# Editing a minibinder against the gamma subunit of sarcosine oxidase

The target is the sarcosine oxidase gamma subunit from Rhodobacterales, or one domain of it: MHDLAPLTALGATTPRCDTIGTITIAENPDVALASVAARRGQSAPCAAALAAWLDAPAPGIAEHSGTHMAAFWLGPDMWMLEAPFATREGMAQDLAQRLKGMASVTEQTDAWARFDLSGDGLADMLARLTNLDLATLPQRFARRTVMEHVGCYLLRRDAGYSIYGPRSSAGSLHHALRLAAGAL

The starting design is a 72-residue minibinder: MKRKRIYGRAEDSGLKYVLRVPEDISEKDLEKVLDKVEEIADSYIGKNLEELIDNNVEFTVGGKNYRAYFYA

The site combines the target's N-terminal loop, Met1 through Leu7, with a largely polar surface where Glu89, Glu107 and Asp110 lie among Pro29, Phe85, Arg167 and Ser168. The binder meets it with four strands and its first helix. All structures and binding effects here are computed, and none is measured. Each mutant is compared with its parent, the best design up to that point.

## 1. Arg5→Tyr and Arg20→Pro

Binder Arg5, on strand 1, hydrogen-bonds to the target's Pro29 backbone and rests against Phe85. Binder Arg20, on strand 2, forms salt bridges with target Glu89, Glu107 and Asp110. Replacing both greatly reduces predicted binding, and the mutant cannot be placed reliably. Lost charge pairing and a proline within a strand are both plausible causes.

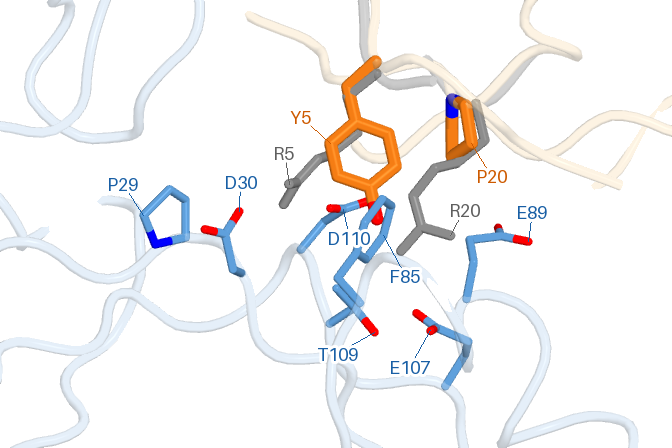
Arg5→Tyr and Arg20→Pro overlaid on the parent's pose, with old side chains gray, new ones orange, and target residues including Pro29, Phe85 and Glu89 blue. In every panel, a dashed line is a polar contact in that particular model; the discussion ignores those that don't recur across predictions.

## 2. Tyr7→Trp and Asp54→Asn

On strand 1, binder Tyr7 lies along target Ala5, Pro6 and Leu7, while binder Asp54, on strand 3, hydrogen-bonds to target Ser168. The pair of edits is predicted to be neutral. Tryptophan keeps the packing and the backbone pairing with target Ala5 but loses a bond to the Leu7 backbone, and asparagine only grazes Ser168. Both lost bonds appear dispensable.

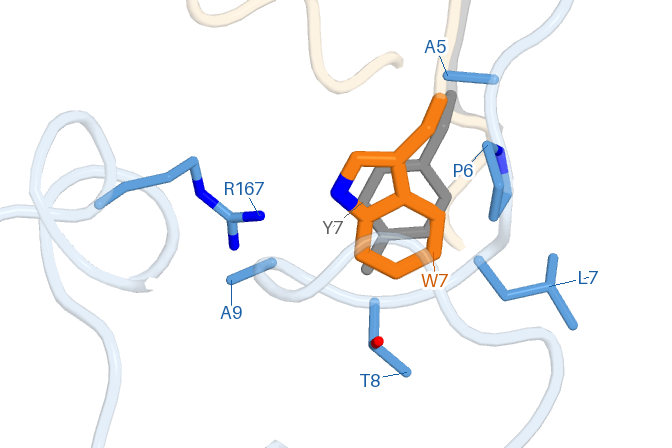
Tyr7→Trp beside target Ala5, Pro6, Leu7 and Arg167.

## 3. Ala72→Leu

The binder's last residue, Ala72, sits at the fringe of target Ser168. With leucine there, predicted binding is essentially unchanged. Binder Glu31 gains a hydrogen bond to target His2, but the leucine itself seems to find nothing to pack against.

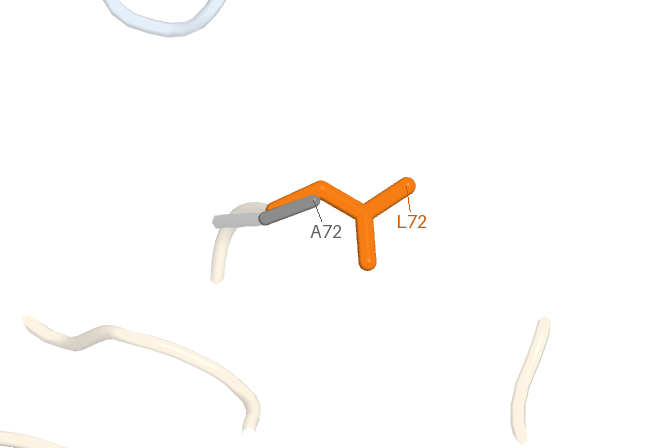
Ala72→Leu, with no target residue near enough to draw.

## 4. Arg5→Phe

This edit puts an aromatic ring where binder Arg5 meets target Pro29 and Phe85. By the model, the mutant is less likely to bind. Its placement is uncertain, but a ring evidently cannot stand in for arginine, perhaps because it offers neither charge nor a hydrogen-bond donor.

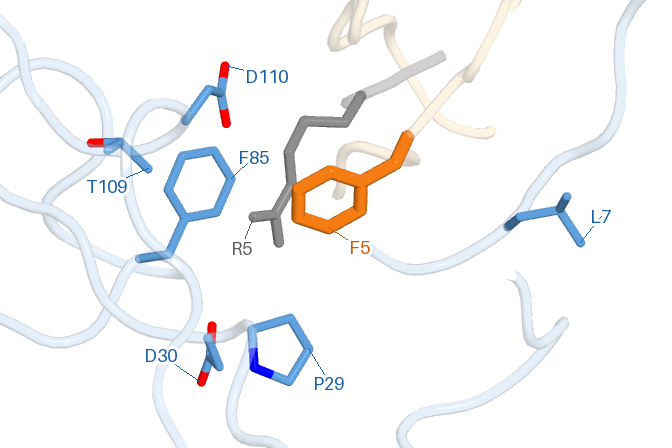
Arg5→Phe near target Pro29, Phe85 and Asp110.

## 5. Arg5→His and Arg20→Asn

Shorter polar residues replace the binder arginines that reach the target's Pro29 backbone and acidic cluster. The combination is predicted to be strongly deleterious, and no dependable pose emerges. Polarity alone probably cannot substitute for reach and positive charge.

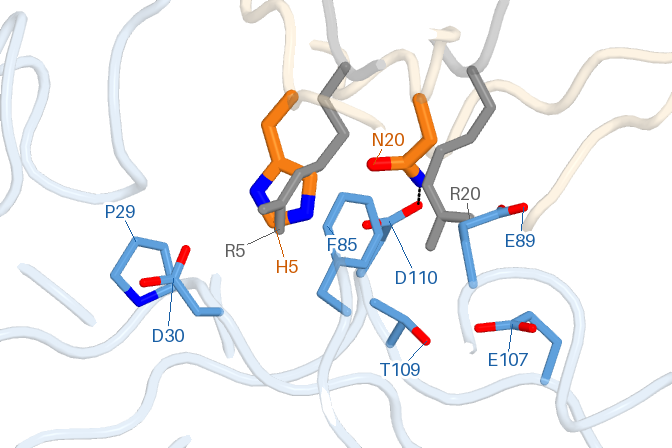
Arg5→His and Arg20→Asn among target Pro29, Phe85, Glu89, Glu107 and Asp110.

## 6. Leu34→His

Binder Leu34 projects from the first helix onto target His2 and Leu4. By the score, the histidine mutant is about level with the parent. It retains both contacts and hydrogen-bonds to target His2, while binder Asp35 loses its own bond to that residue and strand 1 gains contacts. These changes may roughly cancel.

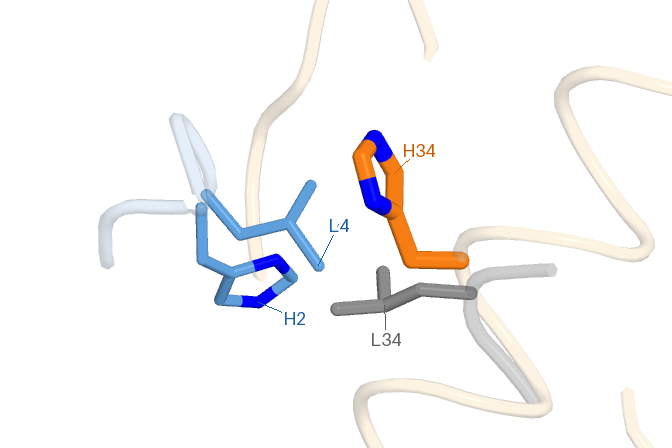
Leu34→His beside target His2 and Leu4.

## 7. Arg5→His

Here binder Arg5, the partner of target Pro29 and Phe85, becomes histidine with Arg20 intact. Predicted binding is reduced. Histidine touches Pro29 without the hydrogen bond, and binder Arg20 loses its salt bridges to target Glu89 and Glu107, although binder Arg3 picks up Glu89. The loss is smaller than in mutant 5, suggesting that Arg20 makes a contribution of its own.

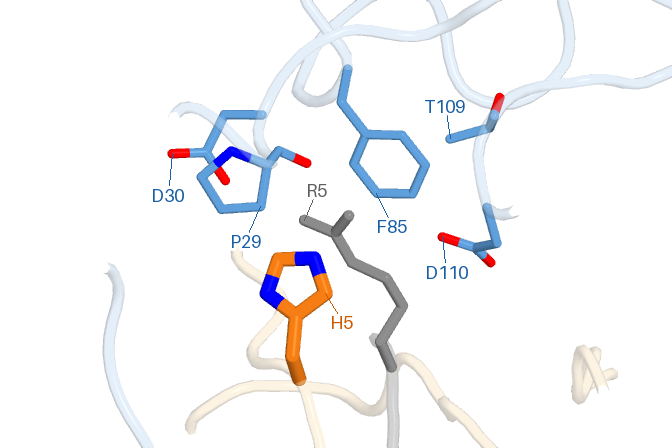
Arg5→His near target Pro29, Phe85 and Thr109.

## 8. Tyr7→Phe

This edit removes the hydroxyl from binder Tyr7, which lies along the target's N-terminal loop and bonds to the Leu7 backbone. The predicted effect is neutral. Phenylalanine loses that bond but keeps the packing and backbone pairing and also touches target Thr8, so the hydroxyl looks unnecessary.

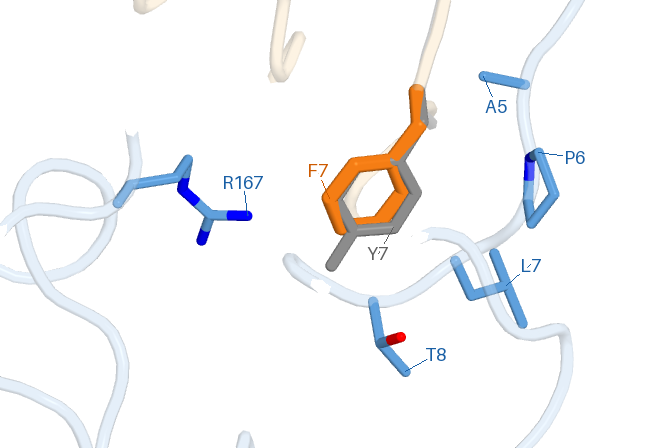
Tyr7→Phe alongside target Ala5, Pro6, Leu7 and Thr8.

## 9. Asn56→His and Tyr69→Ala

Binder Asn56, on strand 3, bonds to the target's Glu107 backbone, and binder Tyr69, on strand 4, covers target Asp110, Ala111 and Arg167. The model finds this mutant far less likely to bind and gives it no trustworthy placement. Removing the broad tyrosine ring is a likely cost, but the histidine could also be responsible.

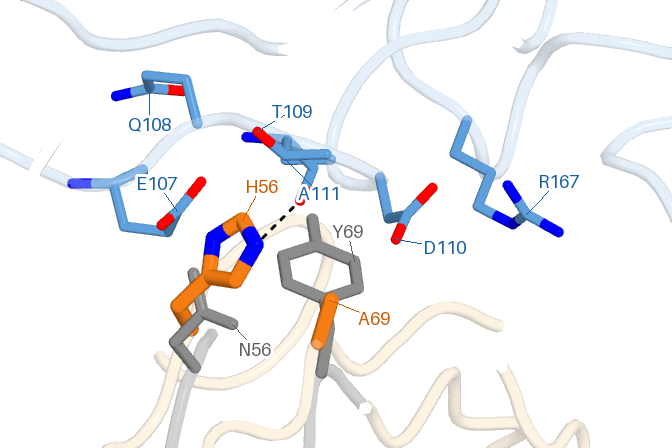
Asn56→His and Tyr69→Ala near target Glu107, Asp110, Ala111 and Arg167.

## 10. Arg3→Glu and Glu31→Asp

Binder Arg3, on strand 1, leans on target Glu89, whereas Glu31, in the binder's helix, scarcely reaches target His2. The mutant is inferior by the score. The new glutamate bonds to Glu89 through its backbone, but binder Arg20 loses its salt bridge there. Adding negative charge beside an acidic surface is the likelier culprit, though neither edit is tested alone.

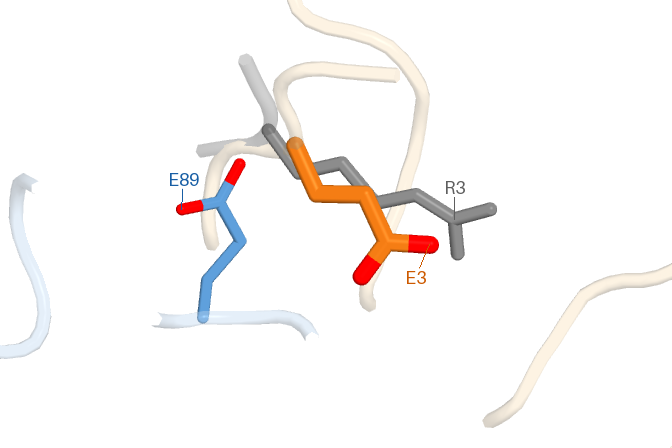
Arg3→Glu beside target Glu89.

## 11. Arg9→Lys and Leu34→His

Binder Arg9, on strand 1, pairs backbone to backbone with target Asp3, and binder Leu34 contacts target His2 and Leu4. Predicted binding stays about the same. Neither new residue holds a persistent contact, while binder Tyr7 gains contacts with target Thr8 and Arg167, which may compensate. The starting design remains the parent.

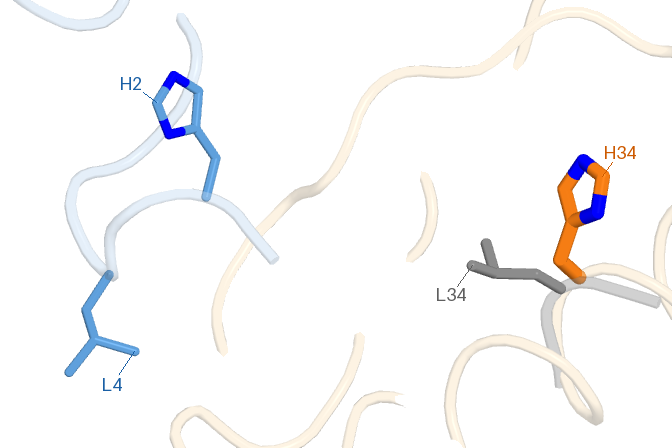
Leu34→His with target His2 and Leu4.

## 12. Asn56→Tyr

Binder Asn56 offers a hydrogen bond to the target's Glu107 backbone. Tyrosine improves predicted binding, and this mutant becomes the parent. The ring lies against target Glu107 and Asp110, and the residue hydrogen-bonds to both the backbone and side chain of Asp110. The gain probably comes from combining a broad packing surface with a polar group that reaches farther.

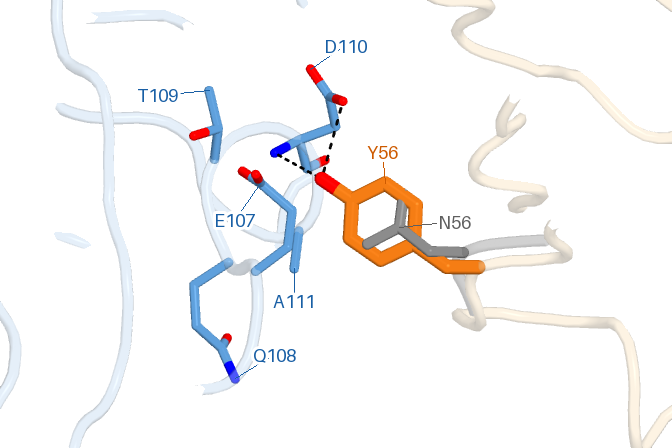
Asn56→Tyr beside target Glu107, Thr109 and Asp110.

## 13. Leu34→Ala

This edit trims binder Leu34, which rests on target His2 and Leu4, to a methyl group. It is predicted to be beneficial and is carried forward. Alanine still touches His2, binder Tyr17 and Leu30 now meet target Leu4, and binder Asp35 adds a backbone bond to His2. A small residue may let the target's N-terminus settle closer, which the bulkier histidine would not allow.

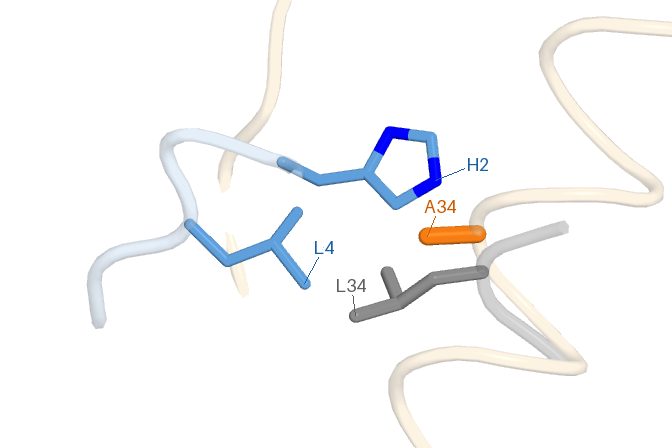
Leu34→Ala next to target His2 and Leu4.

## 14. Ile6→Leu and Tyr7→Pro

In this parent, binder Ile6 lies against target Leu4, Ala5 and Pro6, while binder Tyr7 touches target Leu7 and pairs with the Ala5 backbone. The mutant is superior by the score and becomes the parent. Both new residues keep the packing, although proline, lacking an amide hydrogen, gives up the backbone bond.

Elsewhere, binder Arg3 gains a salt bridge to target Glu89, and binder Arg5 gains one to target Asp110 plus a bond to the Thr109 backbone, while binder Arg20 lets go of Thr109. Strand 1 may now present its arginines better, but the credit cannot be divided between the edits.

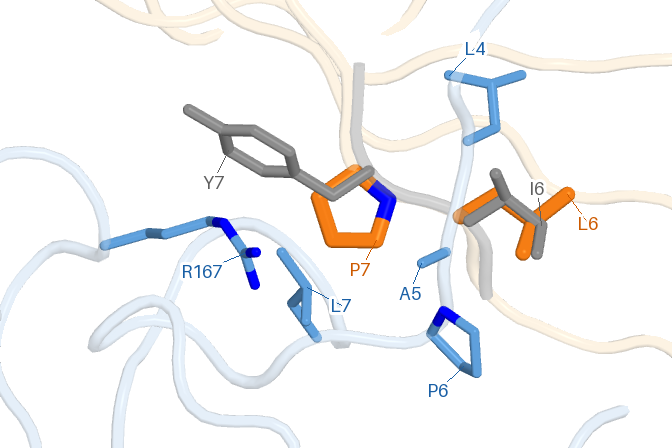
Ile6→Leu and Tyr7→Pro along target Leu4, Ala5, Pro6 and Leu7.

## 15. Val37→Ala

Val37, in the binder's helix, has no lasting contact with the target. Shortening it is predicted to be neutral, so the parent stands. Alanine is equally uninvolved, and a new hydrogen bond from binder Glu38 to target His2 brings no evident benefit.

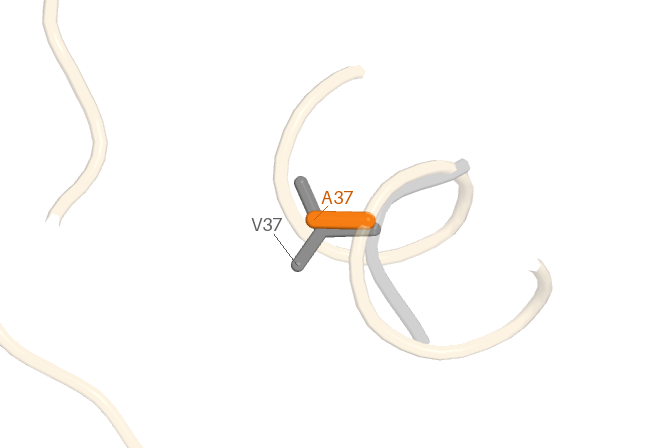
Val37→Ala, with no target residue within drawing range.

## 16. Arg5→His

Binder Arg5 now bonds to the backbones of target Pro29 and Thr109, rests on Phe85 and pairs with Asp110. Histidine sharply reduces predicted binding and is not kept. It touches Phe85 and hydrogen-bonds to Asp110, but the backbone bonds and salt bridge vanish, as does binder Tyr71's bond to target Arg167. The penalty exceeds that in mutant 7, plausibly because this arginine now does more.

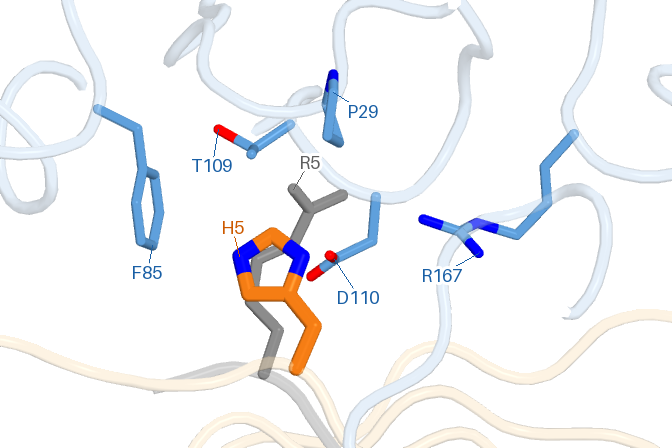
Arg5→His among target Pro29, Phe85, Thr109, Asp110 and Arg167.

## The resulting design

The best design carries Ile6→Leu, Tyr7→Pro, Leu34→Ala and Asn56→Tyr. Its interface is modelled with confidence, and its predicted binding is greatly improved over the start.

Its sequence is: MKRKRLPGRAEDSGLKYVLRVPEDISEKDLEKVADKVEEIADSYIGKNLEELIDNYVEFTVGGKNYRAYFYA

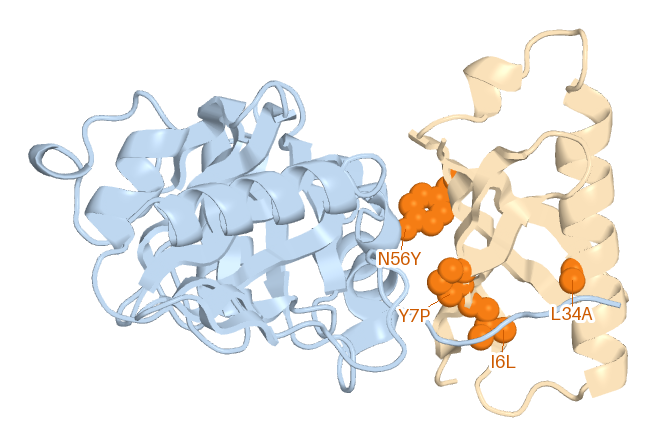
The final complex, with the target pale blue, the binder pale orange, and side chains that differ from the start as orange spheres.

## What this target wants

The predictions favor long, positively charged side chains facing the target's Glu89, Glu107 and Asp110. The case is clearest for binder Arg5, while support for Arg20 and Arg3 comes from paired edits. They also favor tyrosine at binder position 56, where it both packs and hydrogen-bonds, and probably the retention of Tyr69.

Against the target's N-terminal loop, the model prefers a small residue at binder position 34 and leucine with proline at positions 6 and 7, where packing seems to matter more than any particular hydrogen bond. Edits at peripheral positions 37 and 72 make little difference. The predictions argue against aromatic residues or histidine at binder position 5 and, less directly, against an acid at 3, proline or asparagine at 20, and alanine at 69.